# Antibody Fv variants against a Eubacteriales PRC-barrel domain-containing protein

Target, a PRC-barrel domain-containing protein from Eubacteriales: MRIGDMKHKEVINTIDGSRLGYVCDVEIDWTTGRVKTLIIPGPSKMMGLFGRELEYVVPWSNIKKVGEDIILVELATEEFLQEAKF

Starting Fv, numbered sequentially along each chain: VH: QVQLQQSGPRLVRPSQTLSLTCAISGDSIGSYITFWSWIRQSPSRGLEWLGRTFYIEEWDNDYAVSVKSRITVNPDTSRNQFTLQLNSVTPEDTALYYCARRSGPEEPGSAGYFDYWGQGTLVTVSS VL: QSALTQPASVSGSPGQSITISCTGTSSDVISLNNVNWYQQHPDKAPKVLLYEVSKRPSGVSSRFSGSKSGNTASLTISGLQAEDQADYHCSSPARKEGLVFGGGTKLTVL

The two are predicted to dock like this:
Amino acid sequence: MRIGDMKHKEVINTIDGSRLGYVCDVEIDWTTGRVKTLIIPGPSKMMGLFGRELEYVVPWSNIKKVGEDIILVELATEEFLQEAKF
Amino acid sequence: QVQLQQSGPRLVRPSQTLSLTCAISGDSIGSYITFWSWIRQSPSRGLEWLGRTFYIEEWDNDYAVSVKSRITVNPDTSRNQFTLQLNSVTPEDTALYYCARRSGPEEPGSAGYFDYWGQGTLVTVSS
Amino acid sequence: QSALTQPASVSGSPGQSITISCTGTSSDVISLNNVNWYQQHPDKAPKVLLYEVSKRPSGVSSRFSGSKSGNTASLTISGLQAEDQADYHCSSPARKEGLVFGGGTKLTVL
């Protein structure tokens, strides 16, 4: 599977059934060559110009399954929702 | 309109397998991002989520840790129903058993909730 | 023992407001952003009142409202009516159990 294929997969949190959206980026662990996290755009905080963009930073260990069109994750905590890095 | 109709025996002996069926009308068991669950209720434990089955590209299951070694939830797409099997029951498994659909509002990013429940089946485990 | 703690009972008089709490007591339930509230009348299945702490499904009276602070979610019923006499259950996603319910609260309308 190519990393580019992940961008077309919808991420679904099986803990609460929510649709998190699509992968927009990945982080690579340079020392091992493995995918470290998936980045999914989060909700717009403050819904405006002064809000900070949020993103889900999903560790690979929280991925339950990578399917053809879907990535299932188990996110039981808001700790994975972080301010996006521009 | 979605309806969940439960069926199954109401008396089960200790060490046997408790088996219940939930028939679905007004929806498909394979509906996208829809979770078909079993929940039980007893005076001593309140409501307990037991497990679920769901279809997202393939069938999958999640089970509560407390019953994971004894439980199976199976979909039956040809009959549009799903079943609960709970092995090696004891009197502590006596409860009112519900099937329920977990789905939610159509808004993106929203979490689901149990919007339709079966009528409940009181199962007694005794000799 | 539940990872979500509710008082066993609460009571109020018609027209008053009451609040039912739901407190996370386990590391499995560290965020209460997805707390749901269910109302259950005798011999009936539970019915959802609130989801995501404070959102009301269509058809649920605005007398039911929800909030959270820290590790405690709250259901508030204003303008108490006789029909509100029921059991109330909170639920939350949990890491290990998938989904947990509170122990339930019996509301008596005096």

All structures and binding effects described here were predicted by computation, and none was measured experimentally.

## Variant 1: VH I33V and VL I30Q

Following VH I33V and VL I30Q, predicted binding was greatly enhanced, and this variant became the baseline. In CDR-H1, valine lay against target I12 and R19 as isoleucine had, while neighbouring VH Y32 gained packing against those same residues, perhaps because removing a methyl group gave its ring room. VL Q30 only grazed the target, like its predecessor, and VH E57 lost a hydrogen bond to the target I70 backbone. Neither mutation was tested alone.

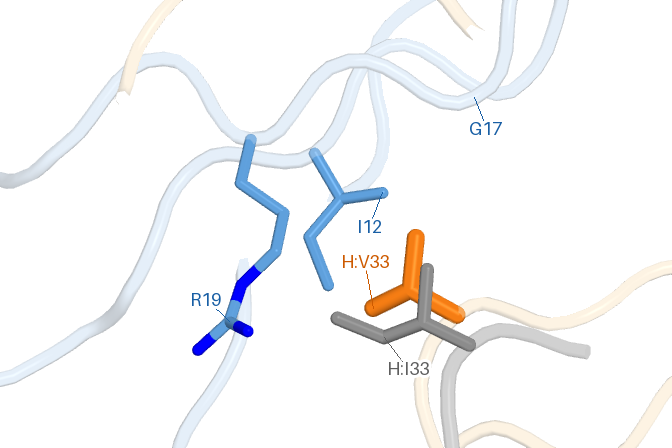
VH I33V beside target I12, G17 and R19, with the old side chain gray, the new one orange and target residues blue. Dashes in these pictures mark polar contacts in a single prediction; the text follows the consensus of the predictions, so the two can differ.

## Variant 2: VH F54W and VH G109D

Benchmarked against the baseline, the VH F54W and G109D variant ranked lower for predicted binding and was dropped. In CDR-H2, phenylalanine had only brushed target K64, whereas tryptophan reached T14 and L72. In CDR-H3, aspartate met target Y56 but lacked glycine's main-chain hydrogen bond with R19. VH E58 also stopped packing against target K65, so the new contacts may have cost more than they supplied.

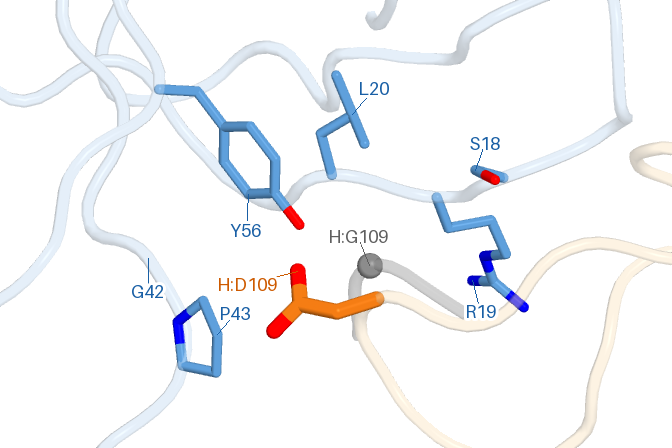
VH G109D with target R19, P43 and Y56.

## Variant 3: VH R52Y and VH E57H

Were VH R52Y and E57H adopted, the model predicted, the target would be held far more weakly. Both sites lay in CDR-H2, where arginine had hydrogen-bonded to the backbone of target T14, and glutamate to that of E68 and D69. The variant could not be placed reliably, leaving its contacts unknown. Aromatic rings probably could not reproduce that hydrogen-bonding geometry, and the baseline stood.

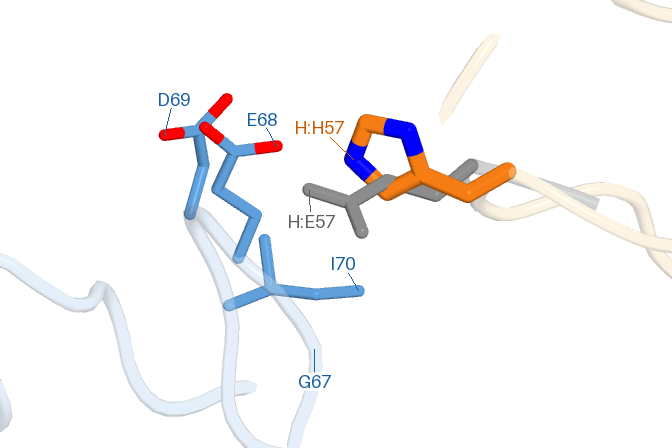
VH E57H with target G67, E68, D69 and I70.

## Variant 4: VH E57W and VL A94I

Modelled with the target, the VH E57W and VL A94I variant appeared a much weaker binder and was discarded. No dependable binding orientation emerged. VL A94, in CDR-L3, had made no consistent contact, so suspicion fell mainly on VH position 57: a carboxylate can accept hydrogen bonds from a loop's backbone amides, which an indole cannot. An indirect effect of the VL mutation remained possible.

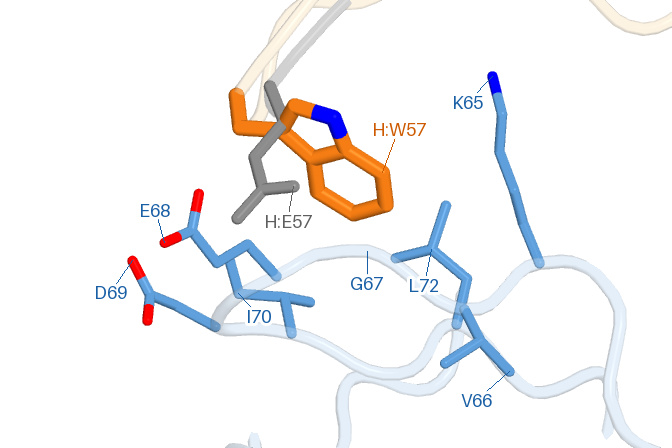
VH E57W with target K65 through I70 and L72.

## Variant 5: VH I56L and VL L99T

Where VH I56L and VL L99T were made, predicted affinity climbed, and both entered the baseline. In CDR-H2, leucine kept isoleucine's hydrophobic contacts with target I12 and L72 but gave up I70, while adjacent VH E57 recovered its hydrogen bond to the target I70 backbone. Moving the side-chain branch may have let the loop settle. VL position 99 made no stable contact before or after, though it could have contributed indirectly.

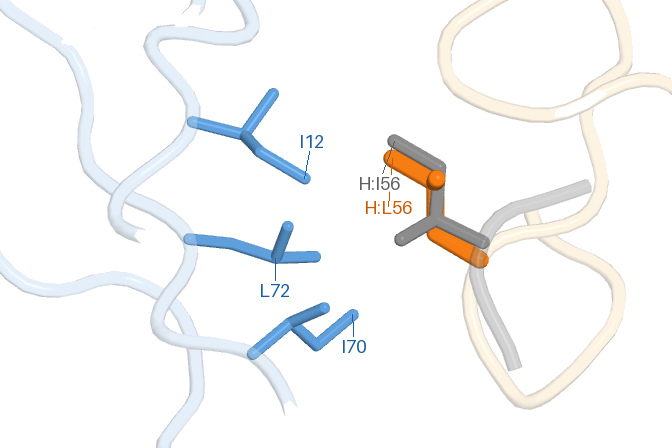
VH I56L among target I12, I70 and L72.

## Variant 6: VH D60Q and VL P93I

Together, VH D60Q and VL P93I rendered the Fv less sticky toward the target in the model, and neither was kept. Glutamine skimmed target K64 and L72, where aspartate had made no persistent contact. In CDR-L3, isoleucine covered target I15 and D16 just as proline had. The contacts did not explain the decline, although losing proline might have loosened the loop.

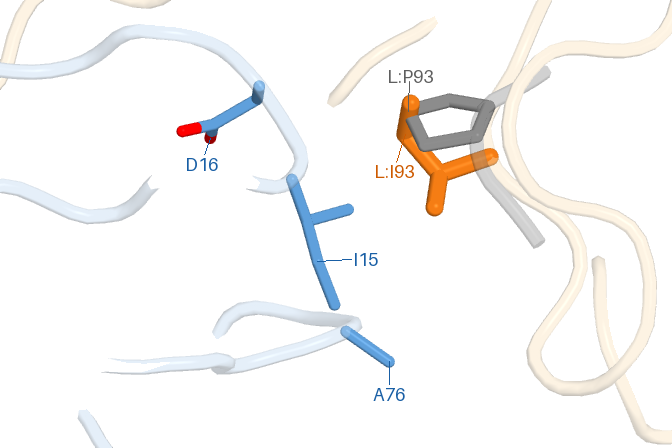
VL P93I near target I15, D16 and A76.

## Variant 7: VH Y32S and VH P108I

After VH Y32S and P108I, computed binding was sharply reduced, so the baseline stayed. Tyrosine had hydrogen-bonded to target E10 and spread across I12, R19 and I70, whereas the CDR-H3 proline had merely grazed R19. The new complex was too uncertain to interpret. Serine retained a hydroxyl without the ring's reach or surface, which seemed the likelier cause.

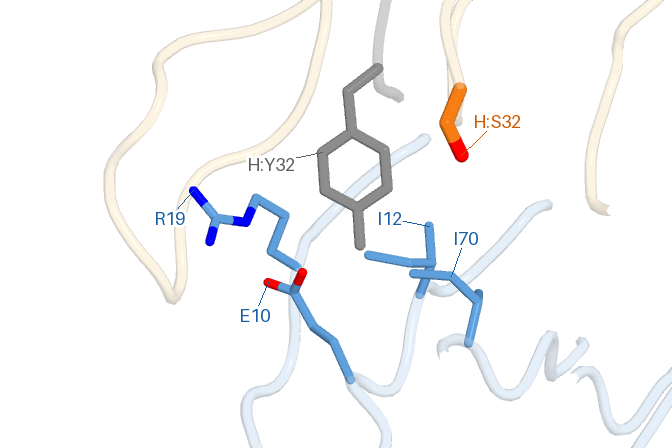
VH Y32S with target E10, I12, R19 and I70.

## Variant 8: VH R102F and VL Q30I

Set against the baseline, the VH R102F and VL Q30I variant ranked higher for predicted binding and replaced it. In CDR-H3, phenylalanine rested against target D16, as arginine had. Arginine had formed no salt bridge there, so a rigid ring may have offered better packing at little electrostatic cost. VL position 30 returned to isoleucine, with neither residue steadily engaging the target. The contacts alone could not apportion the gain.

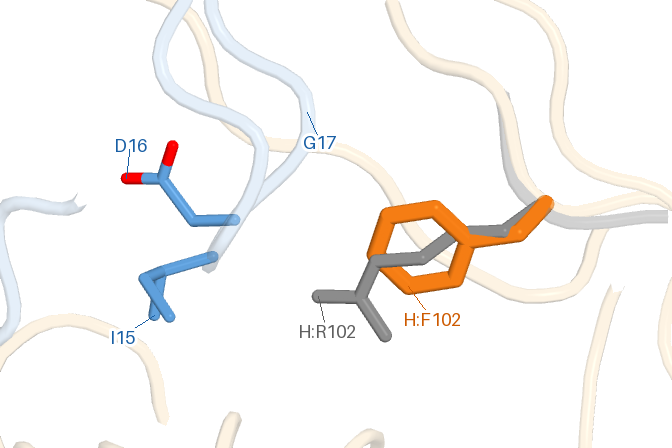
VH R102F beside target I15, D16 and G17.

## Variant 9: VH F102Q and VL V53A

With VH F102Q and VL V53A adopted, the target was expected to be held more weakly, so both were left behind. Glutamine scarcely reached target D16, supporting the idea that this site rewarded packing surface over polarity. VL position 53, in CDR-L2, had no regular target partner in either form. New packing of VL I30 against target I15 and A76 evidently did not compensate.

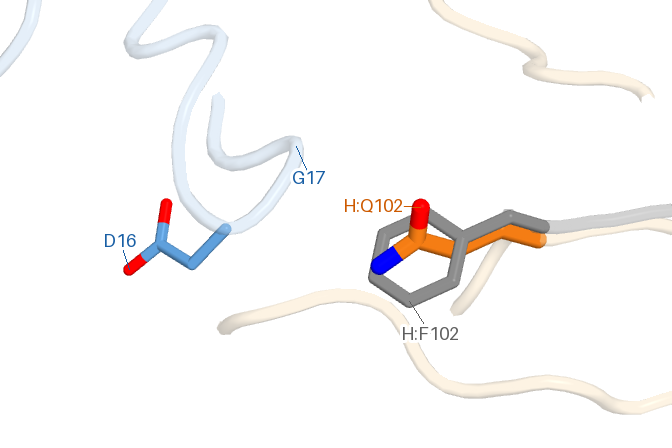
VH F102Q next to target D16 and G17.

## Variant 10: VH R52F and VH E106D

In the modelled complex, the VH R52F and E106D variant seemed a far weaker binder and was rejected. Phenylalanine, having no side-chain donor, lost arginine's hydrogen bond to the target T14 backbone. In CDR-H3, aspartate turned a glancing contact with target R19 into a salt bridge, and VL R95 gained another with target E79. So large a fall despite these additions suggested that the backbone bond mattered more than extra charge pairs.

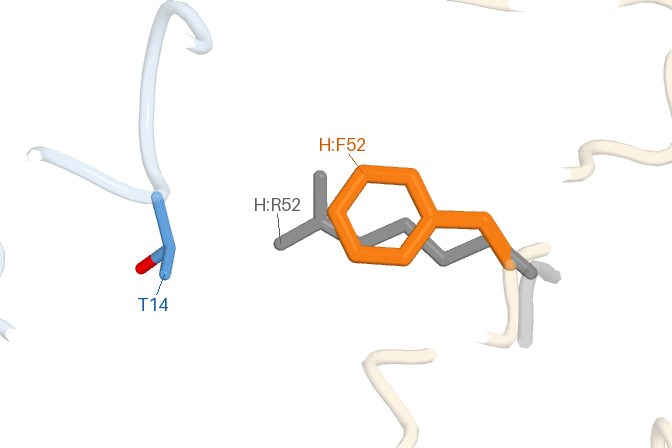
VH R52F beside target T14.

## Variant 11: VH Y32K and VH E58D

Where VH Y32K and E58D were introduced, predicted affinity fell steeply, and the baseline was retained. Lysine paired with target D69 and still touched I70, but abandoned tyrosine's contacts with E10, I12 and R19. The shorter aspartate preserved the salt bridge to target K65. Meanwhile VH V33, F35 and L56 lost packing against target R19, G17 and I12, respectively, suggesting a wider loosening of the fit.

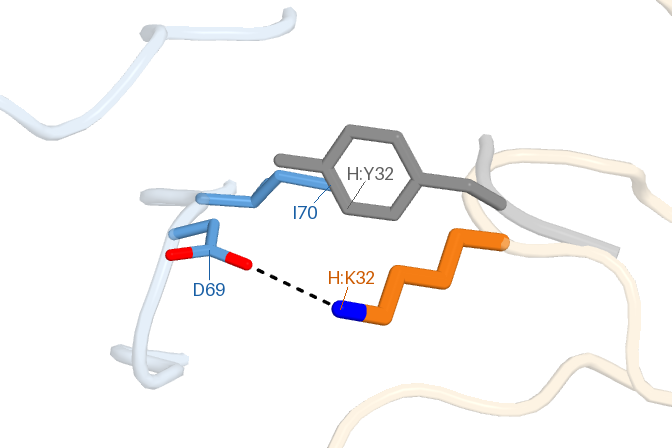
VH Y32K with target D69 and I70, the old binder superimposed on the new pose.

## Variant 12: VH G109D and VL S31W

VH G109D and VL S31W left the modelled Fv about as sticky as before and were not carried forward. This time aspartate kept the main-chain hydrogen bond with target R19, while contacting P43 and hydrogen-bonding to Y56. In CDR-L1, tryptophan brushed target E78 where serine had brushed A76. Aspartate thus appeared tolerable in this setting, its added contacts perhaps offset by the cost of desolvating a charge.

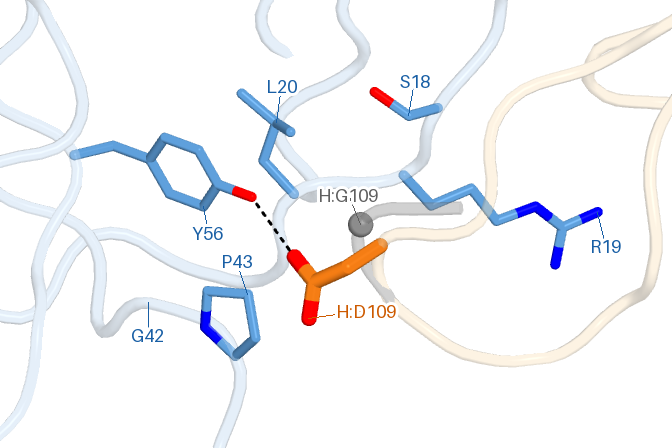
VH G109D among target S18, R19, P43 and Y56.

## Variant 13: VH F35H and VH L56E

Following VH F35H and L56E, predicted binding was severely reduced, and the pair was set aside. In CDR-H1, histidine only skimmed target T14 and G17, where phenylalanine had sat against G17. Glutamate contacted target I70 and L72 but lost leucine's packing on I12 and its backbone hydrogen bond to K65. A charge on that hydrophobic patch was probably costly, though both mutations may have hurt.

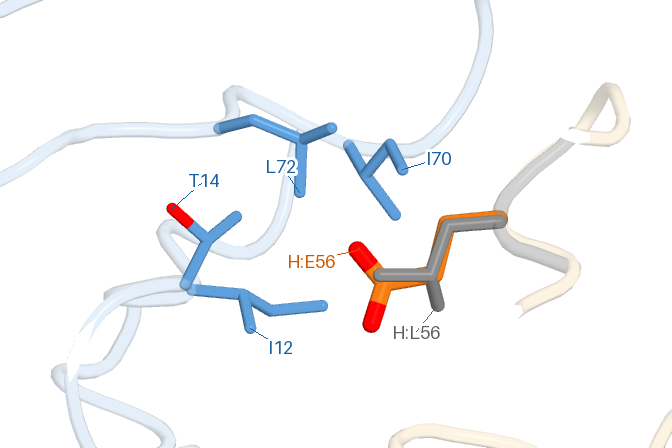
VH L56E with target I12, T14, I70 and L72.

## Variant 14: VH L56I and VL S31N

Compared with the baseline, the VH L56I and VL S31N variant ranked about equally for predicted binding and did not displace it. Isoleucine added target I70 to its contacts with I12 and L72 but lost the backbone hydrogen bond to K65. Asparagine went beyond serine's light touch, hydrogen-bonding to the target A76 backbone and contacting T77. Either this offset a preference for leucine, or the two isomers differed little.

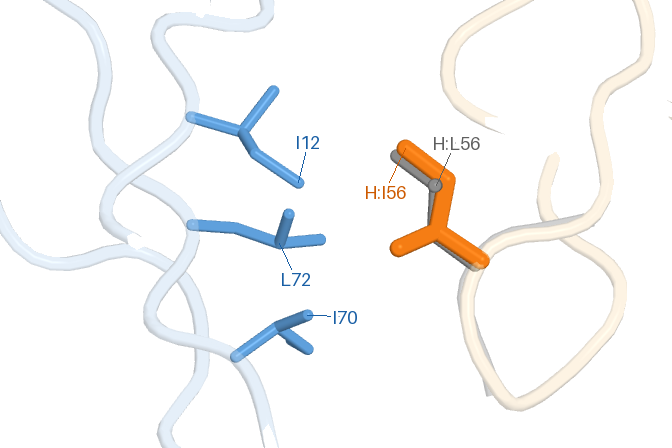
VH L56I against target I12, I70 and L72.

## Variant 15: VH S110T and VL N33G

Were VH S110T and VL N33G adopted, the target was predicted to be held about as tightly, so the baseline remained. In CDR-H3, threonine, like serine, only grazed target G17 and S18. In CDR-L1, glycine gave up most of asparagine's contact with target E78, but VL K68 formed a salt bridge to that glutamate, possibly making up the difference.

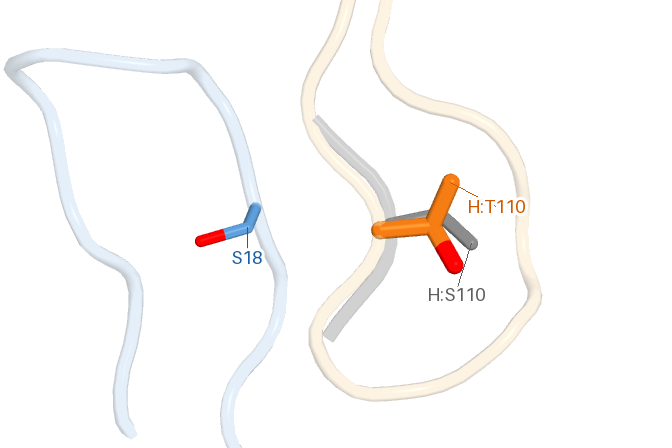
VH S110T near target S18.

## The final design and what the target favored

The best design overall was variant 8: VH: QVQLQQSGPRLVRPSQTLSLTCAISGDSIGSYVTFWSWIRQSPSRGLEWLGRTFYLEEWDNDYAVSVKSRITVNPDTSRNQFTLQLNSVTPEDTALYYCARFSGPEEPGSAGYFDYWGQGTLVTVSS VL: QSALTQPASVSGSPGQSITISCTGTSSDVISLNNVNWYQQHPDKAPKVLLYEVSKRPSGVSSRFSGSKSGNTASLTISGLQAEDQADYHCSSPARKEGTVFGGGTKLTVL

It carried VH I33V, I56L and R102F with VL L99T, and was predicted to bind far better than the start, through a confidently modelled interface.

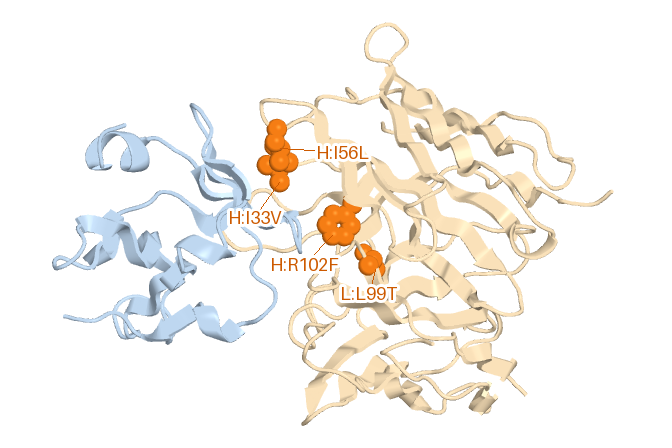
The final complex, with the target pale blue, the binder pale orange and side chains differing from the start as orange spheres.

The predictions favored an interface carried mostly by VH, although paired mutations made each residue's role an inference. The target's hydrophobic strand residues I12, I70 and L72 were best covered by tyrosine at VH 32, valine at VH 33 and leucine or isoleucine at VH 56. Its I15 to G17 stretch suited phenylalanine at VH 35 and 102 and proline at VL 93.

The favored polar contacts often involved target backbone: VH R52 bonded to T14, VH E57 to E68 through I70 despite the nearby charge of D69, and the main chain of VH G109 and G112 to R19 and D16. Acidic VH E58, D60 and D62 complemented target K65 and K64, while VH 110 and VL 31 and 33 appeared permissive.

The predictions argued against aromatic replacements at VH 52 or 57, small or charged residues at VH 32, a charge at VH 56, and more polar substitutes for the phenylalanines. New salt bridges did not rescue variants that had lost central packing or backbone hydrogen bonds.